# Shaping a minibinder against Rpo11

The starting design is a 72-residue minibinder for Rpo11, a DNA-directed RNA polymerase subunit from Natronomonas pharaonis.

Target sequence: MDLRVIENLETELAIEIEGEDHTFMNVLKGALLELDGVTAATYDVNPEQSGGQTEPIVTIKTDGSIDPLDALEQGASRVRDKTDAFEEAFEAAA

Starting design: SNYFLSDDVLEFGIYAYYDTDDKKELARKIRNVKKMSVEDKKKYEEKLKKGIRRMKRRIKKFLYLIKYKIRN

Structure prediction before any mutation:
């Protein structure tokens, strides 16, 4: 996994996430859409608009109440917290 | 002890494994797990746990890269 900033604007962020798949991108998108101030979160696993094979890109739009990079970090933290909650529940069940 | 996860935890585990945001399909998968034998349910939840561990490792690396490559 590696990251490359494609676009970084006041209310819009696009980041390439090298080596990731549809599953990772979809889970991240779902968590971003749970955040207040995130108005759109989308991803494209095989963007062909550049004329070559590119890695997955996530695009985040906000309403101006939250910086898109802060939103990205908060969304990723929500995913981490959900994975922790799953493992805690699993260990308690065992 | 047992491997019977709550609906919310099971829902996230299935969502993270099968990469589906179709709520009808997700609900159907949850119902199917609940109909499984005890042995089959344990095997299924172990499979979900493996997917969750992979997701956790990947998201932690993502957070690390945000902090040390993008912000710094």
């Amino acid at each position: 996994m590696d990251l490359r900033v494609i676009e970084n604007l006041e209310t819009e962020l696009a980041i390439e996430i090298e080596g990731e798949d549809h599953t990772f991108m979809n889970v991240l998108k779902g968590a971003l859409l749970e955040l207040d101030g995130v108005t759109a979160a989308t991803y494209d696993v095989n963007p062909e608009q550049s004329g070559g094979q590119t890695e997955p890109i996530v695009t985040i739009k906000t309403d101006g109440s939250i910086d898109p990079l802060d939103a990205l970090e908060q969304g990723a933290s929500r995913v981490r917290d959900k994975t922790d909650a799953f493992e805690e529940a699993f260990e308690a069940a065992a | 002890s047992n491997y019977f996860l709550s609906d919310d935890v099971l829902e996230f585990g299935i969502y993270a494994y099968y990469d589906t945001d179709d709520k009808k399909e997700l609900a159907r998968k949850i119902r199917n797990v609940k109909k499984m034998s005890v042995e089959d349910k344990k095997k299924y939840e172990e499979k979900l746990k493996k997917g969750i561990r992979r997701m956790k490792r990947r998201i932690k690396k993502f957070l690390y890269l945000i902090k040390y490559k993008i912000r710094n």

The binder's helix 3 lies along a largely hydrophobic strip running from target F90 past F24 to L3, forming salt bridges with acidic residues along the way. Helix 1 and nearby loops cover adjoining surface. All structures and outcomes here are computed predictions, untested by experiment. Each mutant is made from and compared with the baseline, the best design so far.

## The loop after helix 1 and the binder's tail

Q: What happens with D to T at loop position 19 and I to V at position 70, late in helix 3?

A: The pair is predicted to diminish binding. T19 keeps target H22 and T23 and adds a backbone hydrogen bond to N26, while the smaller V70 still meets target L3, V5 and L69. These contacts do not explain the loss.

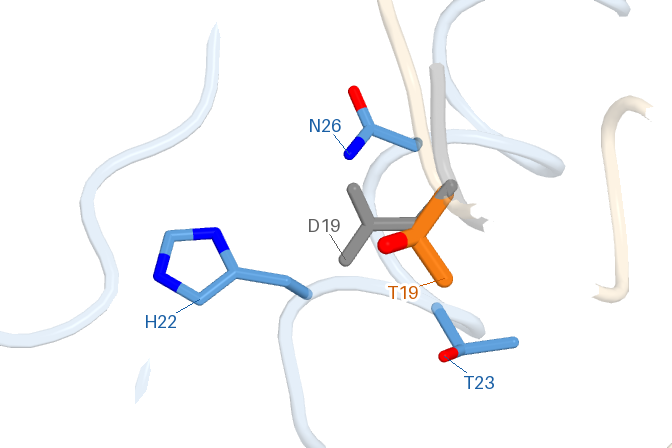
D to T at position 19, with the old side chain gray, the new one orange and target H22, T23 and N26 blue. Dashes in these pictures mark polar contacts in a single prediction; a bond that most other predictions lack is treated as absent in the text.

Q: What about D to T at position 19 alone?

A: This is also predicted to diminish binding. Position 19 lets go of target H22 and T23, and the binder shifts, suggesting that this loop influences its overall seating.

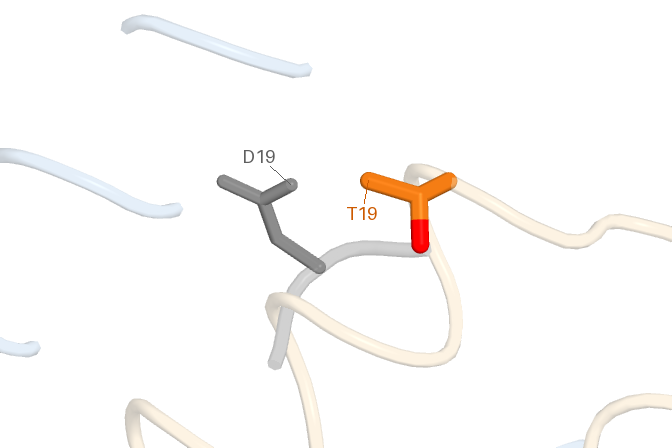
D to T at position 19, with the old binder laid onto the new pose.

## Along helix 3

Q: How does E to T at position 45 fare?

A: It is predicted to boost binding and enters the baseline. E45 only grazes target F86 and F90, whereas T45 rests against F90. A short, uncharged side chain probably suits that aromatic surface better.

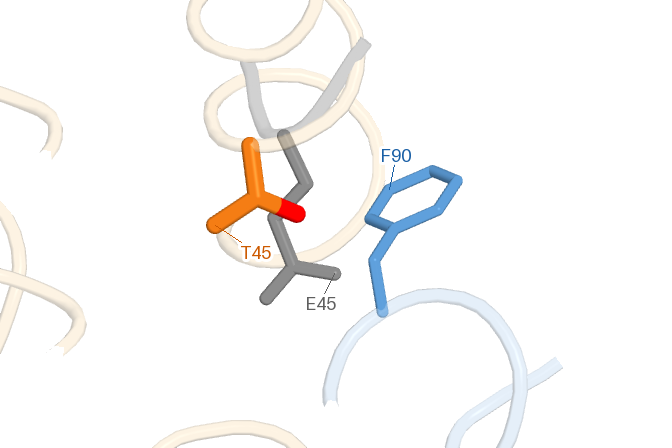
E to T at position 45, beside target F90.

Q: What does R to Y at position 71 do?

A: Predicted binding is about the same, so the baseline stands. Tyrosine stays against target L69 and replaces salt bridges to D70 and E73 with hydrogen bonds, apparently an even trade.

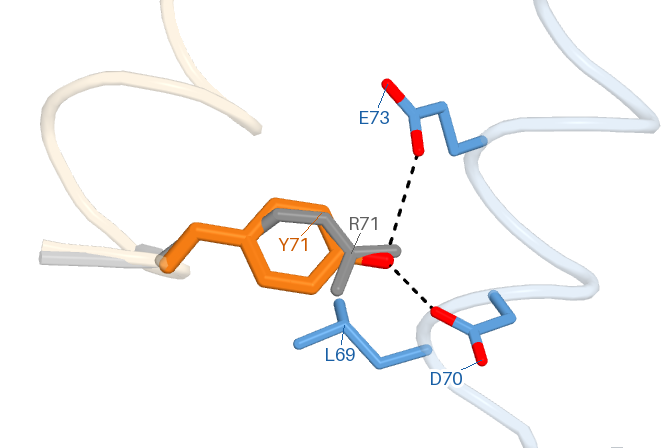
R to Y at position 71, with target L69, D70 and E73.

Q: And M to A at position 55, in mid-helix?

A: The edit is predicted to destabilize the complex greatly. The flexible methionine fits among target T23, F24, V27, V79 and T83. Alanine scarcely reaches T83, and the binder moves, probably because this hydrophobic patch is left unfilled.

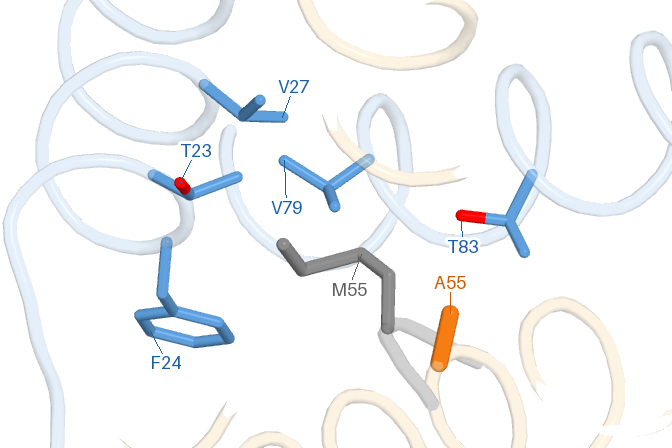
M to A at position 55, among target T23, F24, V27, V79 and T83.

## Helices 1 and 3 at the target surface

Q: What follows from G to W at position 13 and A to L at position 16, both in helix 1?

A: Together they are predicted to diminish binding sharply. The small originals hardly meet the target, while W13 reaches target K82, T83 and F86, and L16 reaches T23 and V27. However, binder F12 loses target V27 and V79, so the added bulk may displace existing packing.

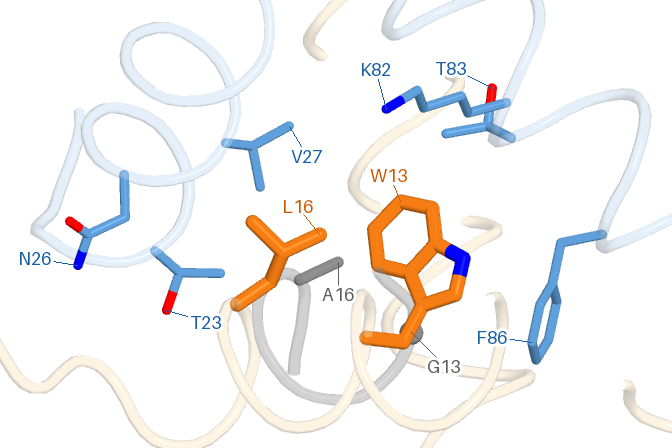
G to W at position 13 and A to L at position 16, near target T23, V27, K82, T83 and F86.

Q: What is the effect of K to L at position 49, in helix 3?

A: Modelled stability hardly changes, and the edit is set aside. Leucine keeps target F90 and exchanges a salt bridge to E91 for packing against F86 and E87, which may compensate.

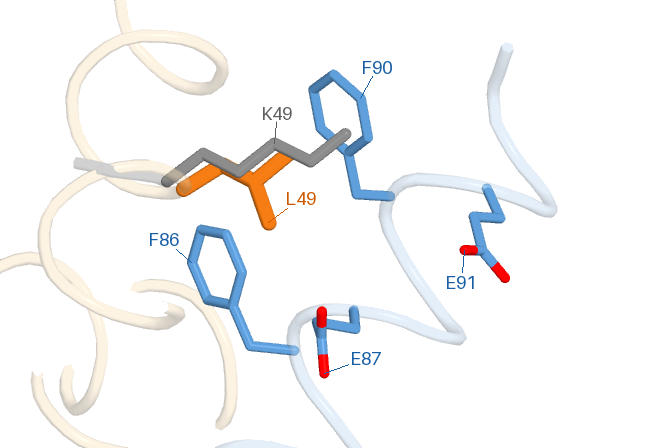
K to L at position 49, with target F86, E87, F90 and E91.

Q: How about A to H at position 16 with K to V at position 69, late in helix 3?

A: This mutant is predicted to destabilize the complex severely. Valine forfeits lysine's salt bridge to target D2 and hydrogen bond to the L3 backbone. H16 finds no lasting partner, and the binder shifts. Either edit could be responsible.

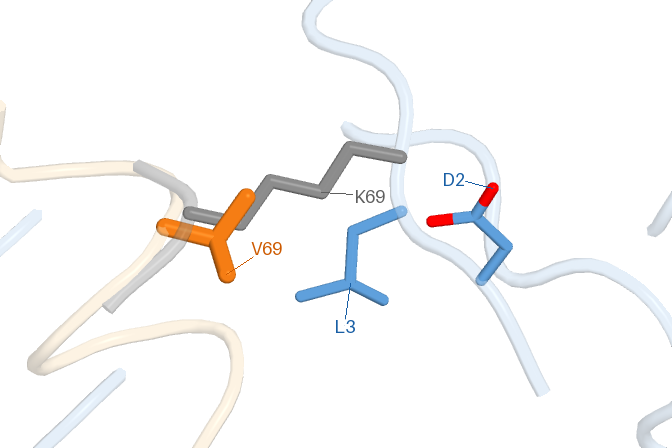
K to V at position 69, beside target D2 and L3.

## The loops and the face of helix 3

Q: What comes of D to G at position 19 and I to V at position 52, in helix 3?

A: They are predicted to stabilize the complex, and both join the baseline. Glycine removes a negative charge near target D21, plausibly easing repulsion, and its backbone bonds to target N26. Threonine also removes that charge without benefit, so glycine's flexibility may matter. So may V52, which keeps target T83 and F86 but leaves E87.

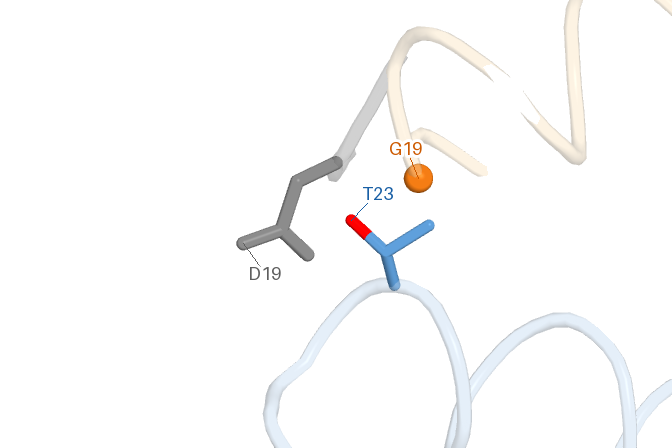
D to G at position 19, near target T23, with the old binder laid onto the new pose.

Q: What about Y to I at position 3, V to L at position 52 and R to D at position 58?

A: The trio is predicted to diminish binding greatly. R58's salt bridges to target E20 and D21 give way to an acid beside E20, a likely but unisolated cause. In the opening loop, I3 lacks tyrosine's backbone bond to target A93, while L52 adds contact with target E87.

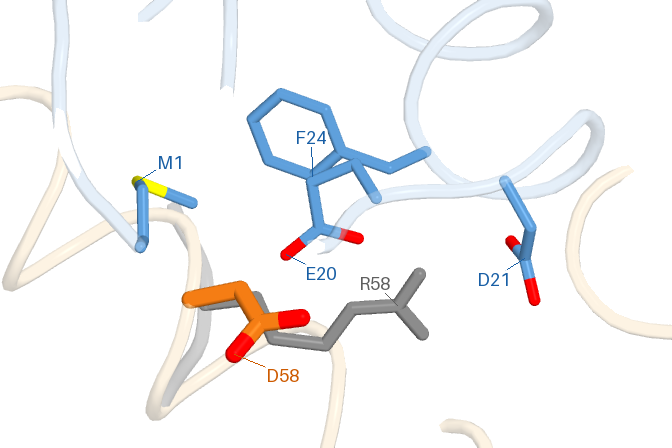
R to D at position 58, with target M1, E20, D21 and F24.

Q: How do D to Y at position 21, K to N at position 56 and I to F at position 66 fare?

A: They are predicted to destabilize the complex. Loop position 21 loses its salt bridge to target K29. N56 trades bridges to target D84 and E87 for hydrogen bonds to T83 and D84. The larger F66 adds target L69, which seemingly cannot offset the lost charge pairs.

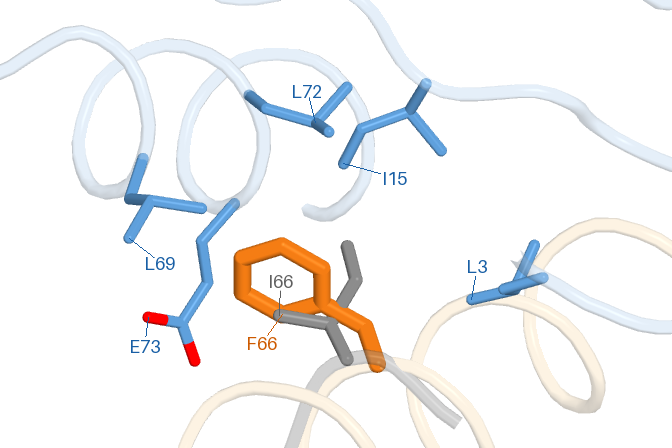
I to F at position 66, among target L3, I15, L69, L72 and E73.

## Helix 1 and the target's C-terminal helix

Q: What happens when Y to I at position 18, in helix 1, accompanies K to N at position 56?

A: Binding is predicted to diminish. Either residue at 18 merely brushes target T23, while N56 again gives up the bridges to target D84 and E87. Both mutants carrying N56 suggest that lysine's charge matters, though neither isolates it.

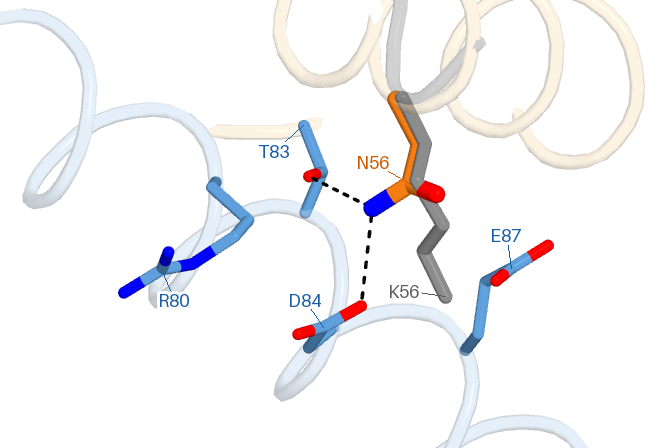
K to N at position 56, with target R80, T83, D84 and E87.

Q: What results from F to E at position 4, Y to M at position 15 and K to L at position 49?

A: The combination is predicted to boost binding slightly and becomes the baseline. Loop position 4 still only skims target A93, M15 meets target V27 as tyrosine does, and L49 swaps the bridge to target E91 for packing against E87. L49 alone is neutral in an earlier baseline, so the source of the gain is unclear.

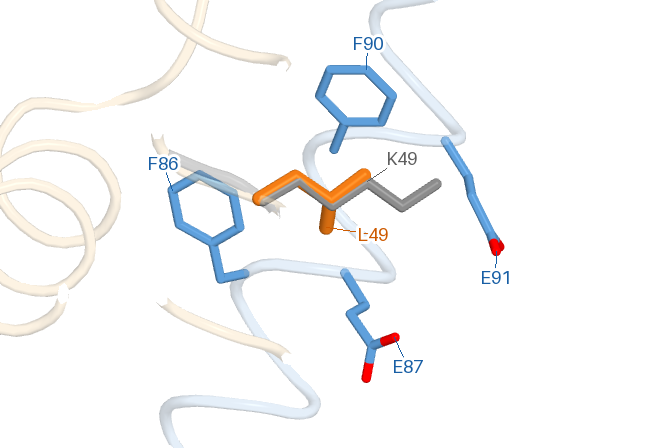
K to L at position 49, beside target F86, E87, F90 and E91.

Q: And F to N at position 12 with A to L at position 16, both in helix 1?

A: Predicted binding holds level, and the baseline stays. F12 spans target V27, V79, K82 and T83, while N12 retains only K82, hydrogen bonding to its backbone. L16 now lies against target K82 and T83, perhaps filling space the ring vacates.

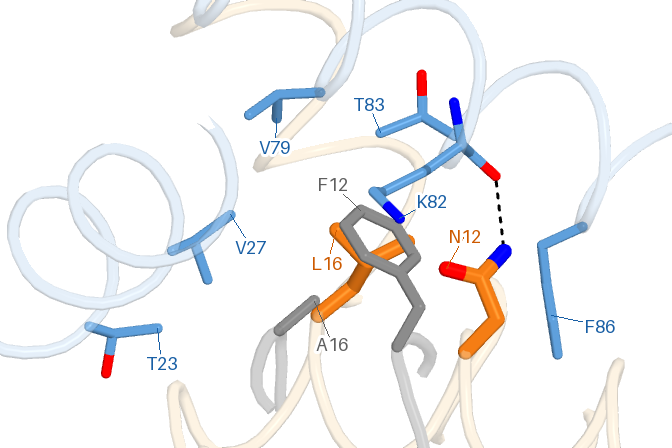
F to N at position 12 and A to L at position 16, near target V27, V79, K82 and T83.

## The whole interface

The best design carries E4, M15, G19, T45, L49 and V52, which together are predicted to boost binding greatly over the start.

Final design: SNYELSDDVLEFGIMAYYGTDDKKELARKIRNVKKMSVEDKKKYTEKLLKGVRRMKRRIKKFLYLIKYKIRN

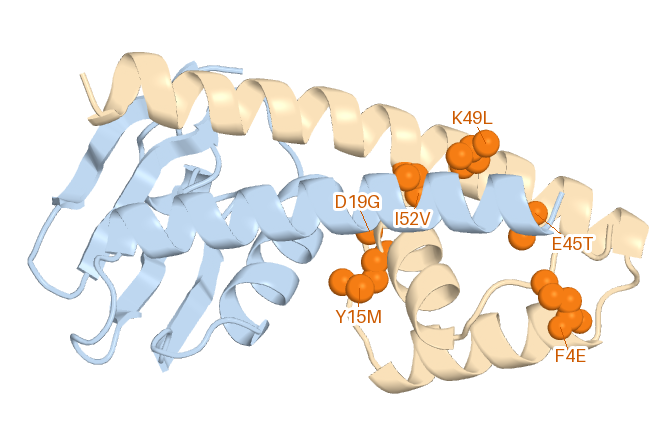
The final complex, with the target pale blue, the binder pale orange and side chains that differ from the start as orange spheres.

The predictions favor a helix with a hydrophobic face and positively charged edges. Binder position 55 calls for a long nonpolar side chain such as methionine. Binder I59 and F62 extend that face in the models, though neither is varied. Along the edges, the favored designs pair binder K56 with target D84 and E87, R58 with target E20 and D21, and K69 with target D2, although the evidence comes from combined edits. Charge appears dispensable at binder positions 49 and 71.

Elsewhere in the binder, the predictions favor a small, neutral threonine at 45 against target F90, and glycine at 19 together with valine at 52. They disfavor alanine at 55 and threonine at 19. Less certainly, they argue against an acid at 58 and against adding bulk at both 13 and 16 while F12 remains.